# Reading a nanobody interface on a Rhodococcus DUF6636 protein

The target was a DUF6636 domain-containing protein from Rhodococcus, and the sequence here may be just one domain of it. The site was made of loops, offering hydrophobic side chains and a glycine-rich stretch of accessible backbone.

Target sequence: MGGAYYFTSPDGLFQCGIVPLSSRTEAGCQGTTTPVPPRPDDCMINWGNGIRVTNDGPAAFMCSGGVVYTSGGESMDPPLAVGATIAEGGYTCTSAENGISCANDATGHGFRIAPDSNEIY

Starting binder, a 119-residue nanobody (VHH): EVQLVESGGGLVQPGGSLRLSCAASGFTFGDYYYSWVRQAPGKGLEWVSYISDRTGYTNYADSVKGRFTISRDNSKNTLYLQMNSLRAEDTASYYCARYDRFDPYSPVWGQGTLVTVSS

In silico complex, binder last:
């Protein structure tokens, strides 16, 4: 897929990507995380299984029909080693011991996600 | 032509059971994500249950957890909702919805099947 970058957390618990879509580019990670905010009324599919940030706003938990951030290849996408960074498409994602972080370079909005904690900024 | 057709609705007494089916055609059934969503008379849409494409991972609204079971049979291109211990508040039109990985905001909806739980 042209222009998309996919990776996983080192422990394999999160599937992440920087993805160009038709109307926007976004960065996000999917996996089990807690706490999860209440489901919004307009989410009619799975809720809270990931966080993403887009061109035009703050990061938010995902209403998603399943795993979006995967190349779909025969093996899991490559891990982003602890301490490593991927910067593409105007987004920077960093792997650390306390989780994966991604931010929109222009706005400074982003998130951190881990199995037992998360942060939206 | 992409189609989802729900069936299995009807009139049932409280405490009873029904199994809803959602028959799919016009696409590769196993490549998509599915939800059941219901609408009680005069009310908004309420998400009921979700099943993922490849892992079979499921989740349920608290109001139905322990009573309803979502499942799929890829060989029959069919999504199911087994509804047990039905209550009057489960009365609704039930819809299946298919979601595309690349366009999760434009689901394909079925036409619905009516479930009435009444003594």
């Amino acid at each position: 897929m042209g222009g998309a970058y996919y990776f996983t957390s080192p422990d394999g618990l999160f599937q992440c990507g920087i993805v160009p879509l038709s109307s926007r580019t976004e960065a996000g990670c999917q996996g089990t995380t807690t706490p999860v905010p209440p489901r919004p009324d307009d989410c009619m599919i799975n809720w809270g299984n990931g966080i993403r940030v887009t061109n035009d706003g703050p990061a938010a938990f995902m209403c998603s029909g399943g795993v979006v951030y995967t190349s779909g290849g025969e093996s899991m996408d490559p891990p982003l080693a602890v301490g490593a960074t991927i910067a593409e498409g105007g987004y920077t994602c960093t792997s650390a011991e306390n989780g994966i972080s991604c931010a929109n370079d222009a706005t400074g909005h982003g998130f951190r996600i881990a199995p037992d904690s998360n942060e939206i900024y | 032509e992409v189609q989802l057709v729900e069936s299995g609705g009807g009139l049932v007494q409280p405490g009873g059971s029904l199994r809803l089916s959602c028959a799919a055609s016009g696409f590769t059934f196993g490549d998509y994500y599915y939800s059941w969503v219901r609408q009680a008379p005069g009310k908004g849409l309420e998400w009921v249950s979700y099943i993922s494409d490849r892992t079979g991972y499921t989740n349920y609204a608290d109001s139905v957890k322990g009573r309803f079971t979502i499942s799929r049979d890829n060989s029959k291109n069919t999504l199911y909702l087994q509804m047990n211990s039905l209550r009057a508040e489960d009365t609704a039109s039930y819809y299946c919805a298919r979601y595309d990985r690349f366009d999760p905001y434009s689901p394909v909806w079925g036409q619905g099947t009516l479930v009435t739980v009444s003594s």

All structures and binding outcomes here were predicted, not measured. Numbering is sequential along each chain, with no antibody scheme, and every mutation was in the binder.

At the start, binder framework residues V37, L45 and W47 surrounded target M44, while binder Y33, Y50 and R101 hydrogen-bonded to target backbone between G65 and T70. Each design was built from and compared with the current lead, initially this nanobody.

## CDR1 and CDR3 against the target loops

With S35M+Y105F, predicted affinity slipped. In CDR1, S35 had hydrogen-bonded to the backbone of target M44, and in CDR3, Y105 had leaned on and hydrogen-bonded to target R52. Both mutations removed a hydroxyl, but the variant could not be placed reliably and neither was tested alone. The starting nanobody stayed the current lead.

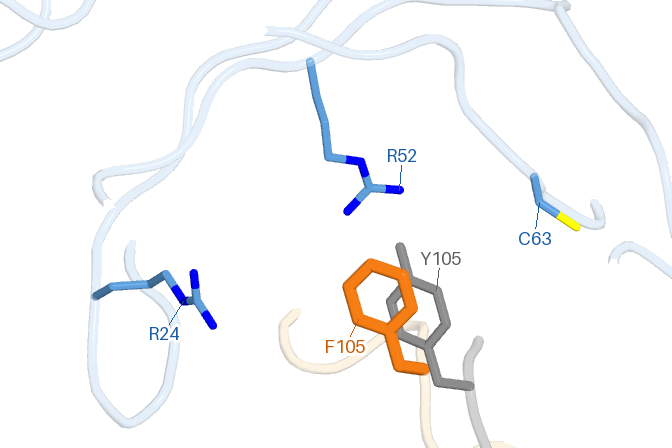
Y105F near target R24, R52 and C63, with the old side chain gray, the new one orange and target residues blue. These views use one predicted model apiece and draw its polar contacts as dashes; the discussion ignores those that don't recur across predictions.

Y33E+F102Y came out as strongly affinity-enhancing in the prediction. In CDR1, Y33 had covered target G65 and G66 and hydrogen-bonded to the V67 backbone, whereas E33 lay against target I45 and G65 and bonded to the G66 backbone. In CDR3, F102 had made no steady contact, but Y102 reached target V68.

The pose shifted too: binder Y50 picked up target I45, and binder R101 gained contact with target G66 and a hydrogen bond to the V67 backbone. The pair seemed to seat the nanobody better, though this design could not divide the credit. It became the current lead.

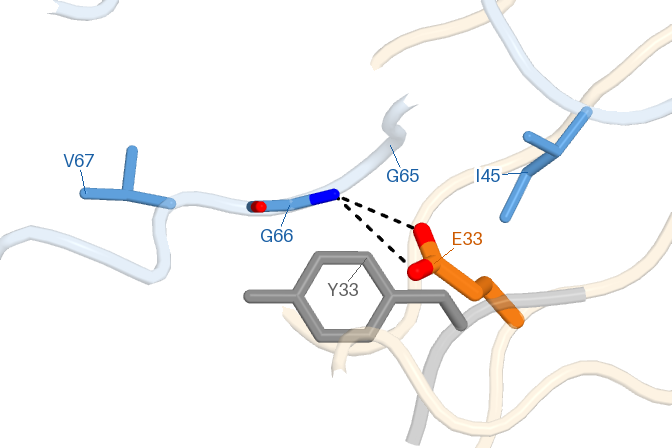
Y33E beside target I45, G65, G66 and V67.

## Along the target backbone, G65 to V68

When R101S+Y105R was applied, predicted binding went down sharply. In the current lead's CDR3, R101 lay along target G66 and V68 and bonded to the V67 backbone, while Y105 now rested on target D42 and C63. No dependable pose emerged. Serine lacks arginine's reach and arginine lacks tyrosine's ring, so either swap could have mattered.

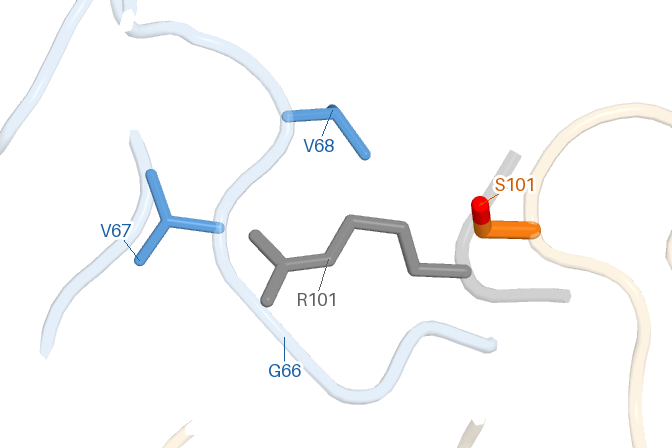
R101S with target G66, V67 and V68, the variant overlaid on the earlier design's pose.

The R101N variant showed much poorer predicted binding, and the model could not settle on a complex. This single mutation showed that position 101 mattered in its own right. Asparagine can donate hydrogen bonds, but it was probably too short to reach the target V67 backbone while covering G66 and V68, and it also gave up the charge.

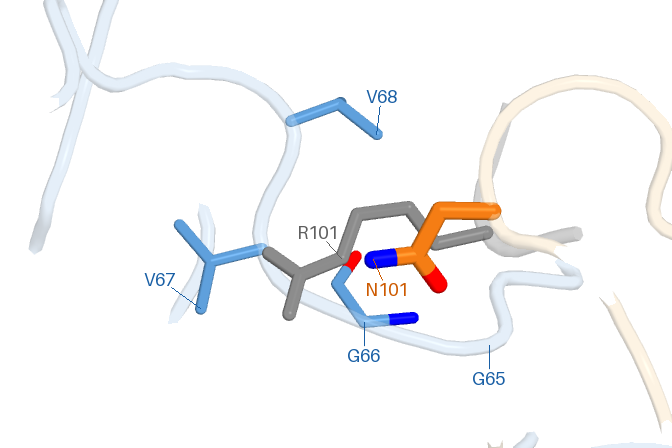
R101N alongside target G65, G66, V67 and V68.

Where the reversion E33Y was made, predicted affinity fell steeply. Glutamate had touched target I45 and G65 and bonded to the G66 backbone, whereas the tyrosine version had no trustworthy placement. Because binder Y102 remained, this isolated E33 as important to the current lead. Perhaps the bulky ring did not fit the shifted pose.

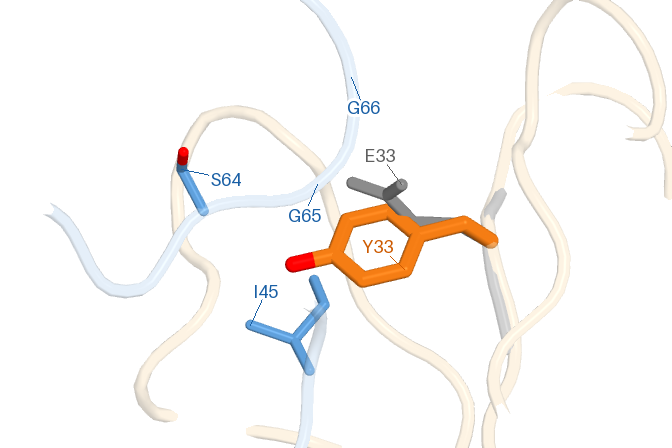
E33Y with target I45, S64, G65 and G66, the variant overlaid on the earlier design's pose.

The computed call for E33Y+S106K was strongly affinity-reducing. The nanobody took a different pose, with Y33 bonding to the backbone of target V67 where E33 had used G66. CDR3 position 106 made no lasting target contact as serine or lysine, and the lysine did not rescue the reversion.

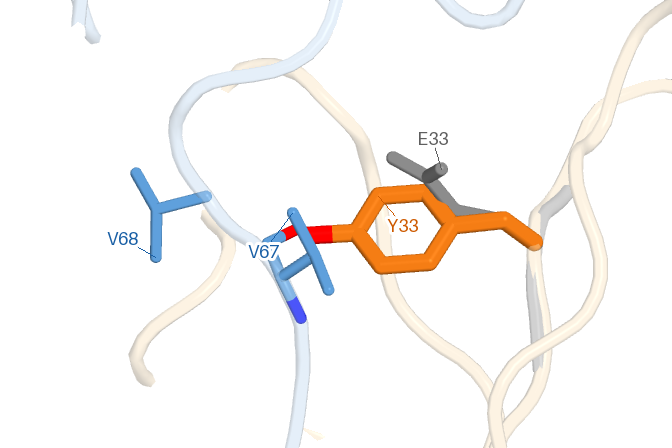
E33Y with target V67 and V68, the old binder overlaid on the new pose.

## Across the M44 and G65 loops

Once S35D+Y105R was applied, modelled binding went far down, and no convincing complex formed. Binder S35 had bonded to the target M44 backbone, and binder Y105 had covered target D42 and C63. Aspartate may have been costly beside a greasy methionine, but its effect could not be separated from the arginine's.

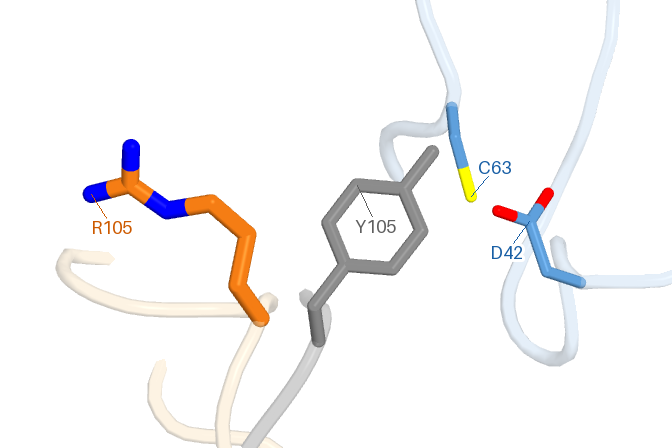
Y105R with target D42 and C63, the variant overlaid on the earlier design's pose.

The N59P variant showed far weaker predicted binding. In the current lead, N59 in CDR2 hydrogen-bonded to target N46. Proline has no polar side chain and also constrains the backbone. With the variant's pose uncertain, either the missing bond or a distorted CDR2 was a plausible cause.

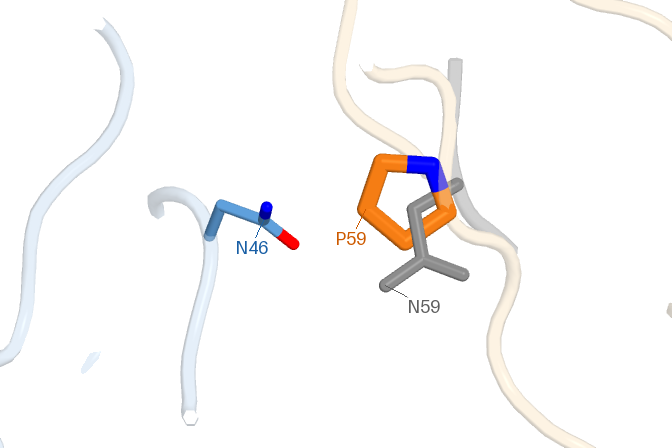
N59P with target N46, the variant overlaid on the earlier design's pose.

With R101V, expected affinity dropped heavily, again without a reliable pose. Valine could in principle suit target V68, but its side chain cannot replace arginine's bond to the V67 backbone. Short polar and short hydrophobic replacements had both lost, suggesting that arginine's length and charged tip worked together. Y33E+F102Y remained the current lead.

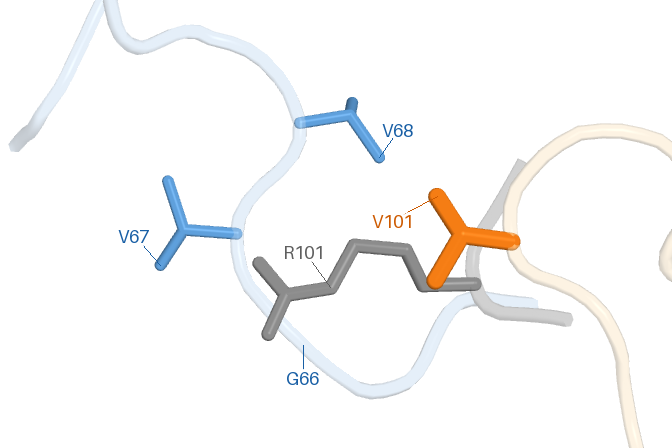
R101V with target G66, V67 and V68, the variant overlaid on the earlier design's pose.

## Around target M44, I45 and N46

Y99F was predicted to be affinity-enhancing. This CDR3 ring sat against target M44 and I45 both before and after, and the new contact appeared elsewhere, as a hydrogen bond from binder W47 to the target I45 backbone. Removing a hydroxyl beside hydrophobic side chains may have let the region settle closer. The mutation was carried forward, making Y33E+Y99F+F102Y the current lead.

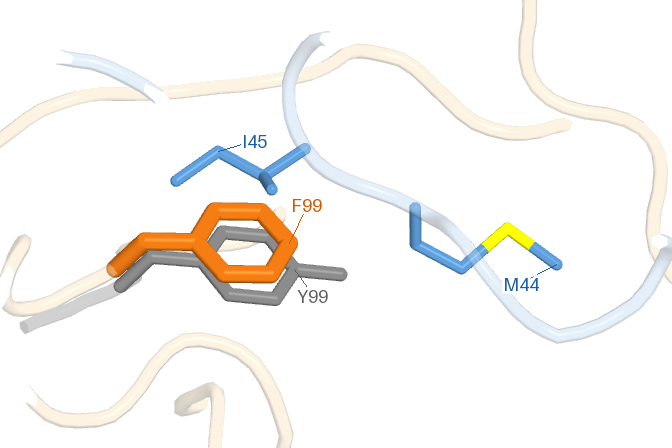
Y99F next to target M44 and I45.

When Y50H was applied, predicted binding fell a long way. In CDR2, Y50 had spanned target I45, N46 and G65 and bonded to the G66 backbone. Histidine kept I45 and N46 and bonded to N46, but was apparently too short to reach the glycines. The hydrogen bonds from binder W47 to target I45 and from binder N59 to target N46 also disappeared.

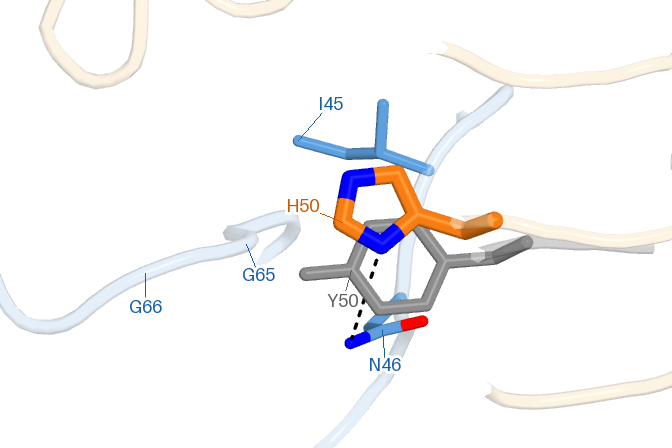
Y50H among target I45, N46, G65 and G66.

The N59D+Y102R variant showed much poorer modelled binding. D59 only grazed target N46, where asparagine had hydrogen-bonded, and R102 lost tyrosine's hold on target V68. The pose moved, and target I45 lost both its bond with binder W47 and its contact with binder P104. Either new charge could have been responsible.

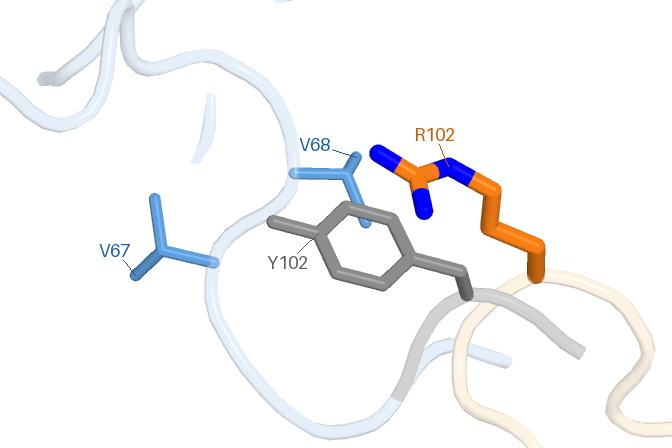
Y102R near target V67 and V68.

Where N59Q+Y105F was made, computed affinity dropped sharply. In a shifted pose, Q59 bonded to target Q15 instead of N46, and the ring at 105 moved from target D42 and C63 to R52 and V68. Binder W47 lost its bond to target I45, and binder R101 left target G66. Even conservative swaps, taken together, rearranged the interface.

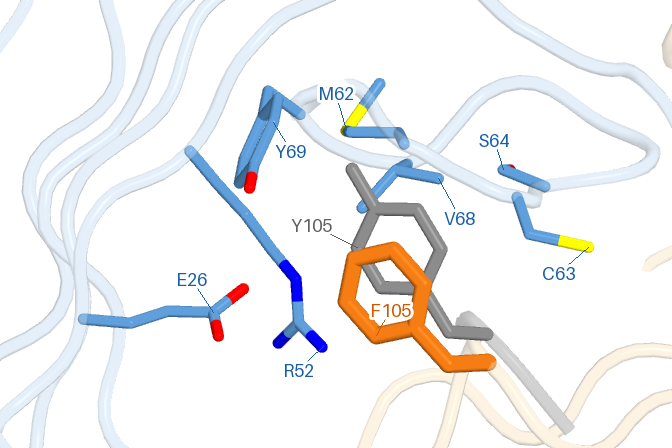
Y105F with target residues including R52, C63 and V68, the old binder overlaid on the new pose.

The prediction marked N59F+F99V as strongly affinity-reducing, with no credible placement. Phenylalanine at 59 could not reproduce the side-chain bond to target N46, and valine at 99 offered less surface to target M44 and I45. Both were reasonable suspects, and neither was isolated.

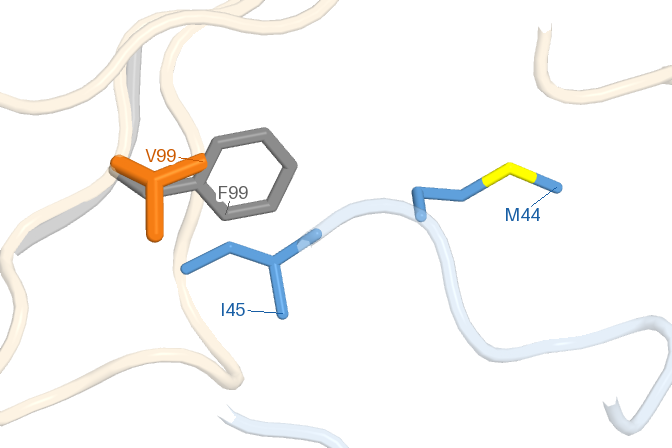
F99V with target M44 and I45, the variant overlaid on the earlier design's pose.

## The aromatic positions of CDR2 and CDR3

With F99W applied, expected binding went down steeply. Tryptophan still met target M44 and I45, but binder P104 came off target I45, and binder Y105 came off target D42 and C63. The larger ring probably kept its own contacts by displacing its CDR3 neighbours.

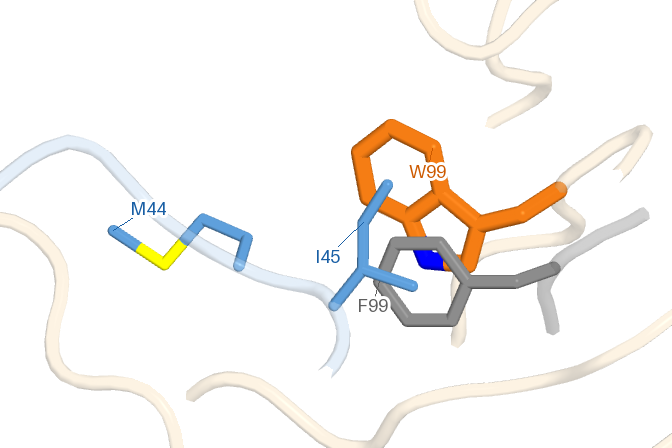
F99W against target M44 and I45.

The Y50T variant showed far poorer predicted binding. Like histidine, threonine retained target I45 and N46 but missed G65 and the G66 backbone. Binder W47, N59 and R101 lost their hydrogen bonds to the target, and a new contact between binder P104 and target C63 did not compensate. Tyrosine's reach again looked important.

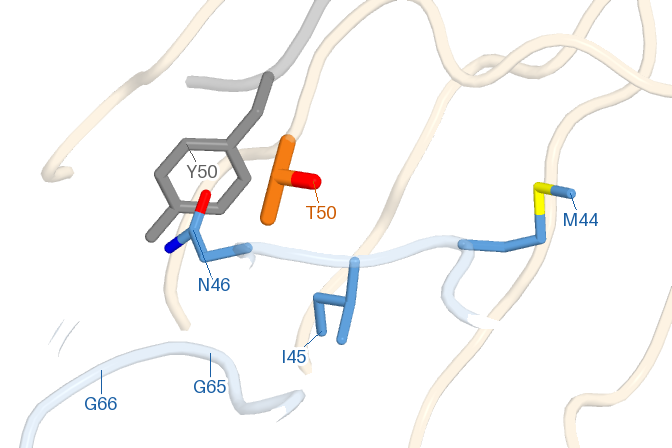
Y50T with target M44, I45, N46, G65 and G66.

Where Y105R was made alone, predicted affinity sank heavily. Tyrosine had rested on target D42 and C63, but arginine found no stable partner, and binder W47 lost its bond to target I45. The nearby aspartate did not yield a salt bridge, so this patch seemed to suit a flat ring better than a flexible charge.

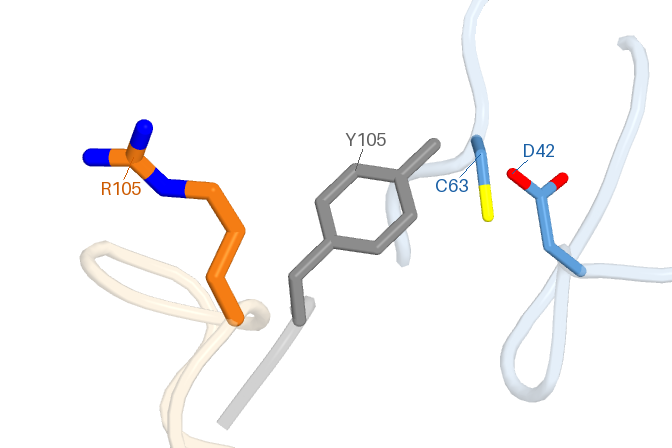
Y105R beside target D42 and C63.

Y50W+F99Y was computed to be strongly affinity-reducing. W50 touched target N46 and G65 but gave up I45 and the G66 backbone bond, while Y99 kept target I45 without M44. Binder W47 again lost its backbone bond. Since F99Y undid an earlier gain, the tryptophan's share was unclear, and the current lead stood.

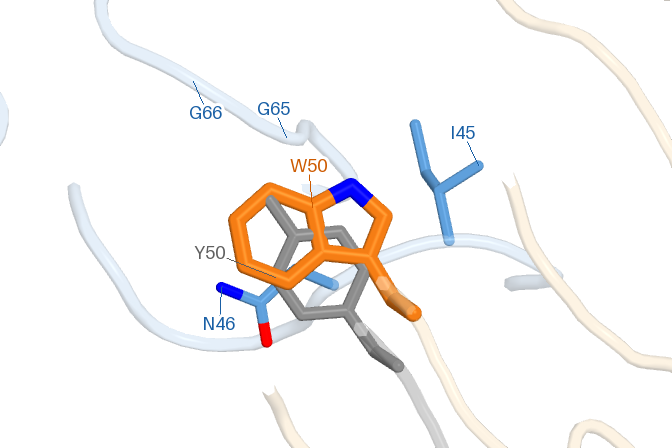
Y50W among target I45, N46, G65 and G66.

## The whole interface

The best design overall was Y33E+Y99F+F102Y, with a confidently modelled interface and far better predicted binding than the start.

Final sequence: EVQLVESGGGLVQPGGSLRLSCAASGFTFGDYEYSWVRQAPGKGLEWVSYISDRTGYTNYADSVKGRFTISRDNSKNTLYLQMNSLRAEDTASYYCARFDRYDPYSPVWGQGTLVTVSS

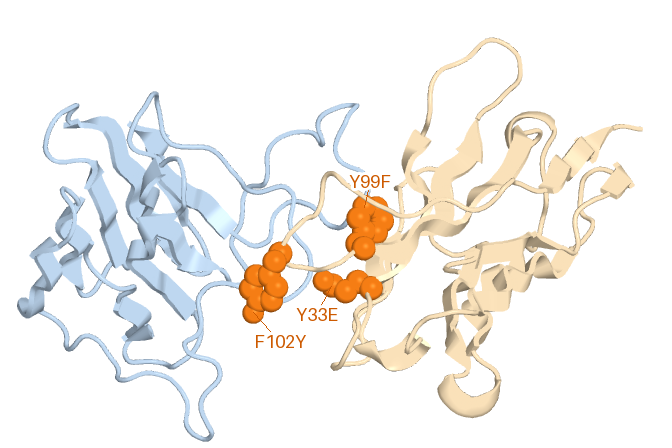
The final complex, with the target pale blue, the binder pale orange and the side chains changed by Y33E+Y99F+F102Y as orange spheres.

The predictions favored hydrophobic cover for target M44 and I45, supplied by binder V37, L45, W47, F99 and P104. At 99, phenylalanine beat both the more polar tyrosine and the larger tryptophan. Binder S35, W47 and N59 added hydrogen bonds to the same loop. The W47 bond vanished in many weaker designs, although F99W fared badly without losing it.

Along target G65 to V68, the predictions favored side chains able to reach and bond to backbone: glutamate at binder 33, tyrosine at 50 and arginine at 101. Binder Y105 suited target D42 and C63, and binder Y102 covered target V68, though the separate contributions of Y102 and S35 were never established.

The changes to avoid, on these predictions, were shortening binder 50 or 101, restoring tyrosine at 33, enlarging 99, and placing proline at 59 or arginine at 105.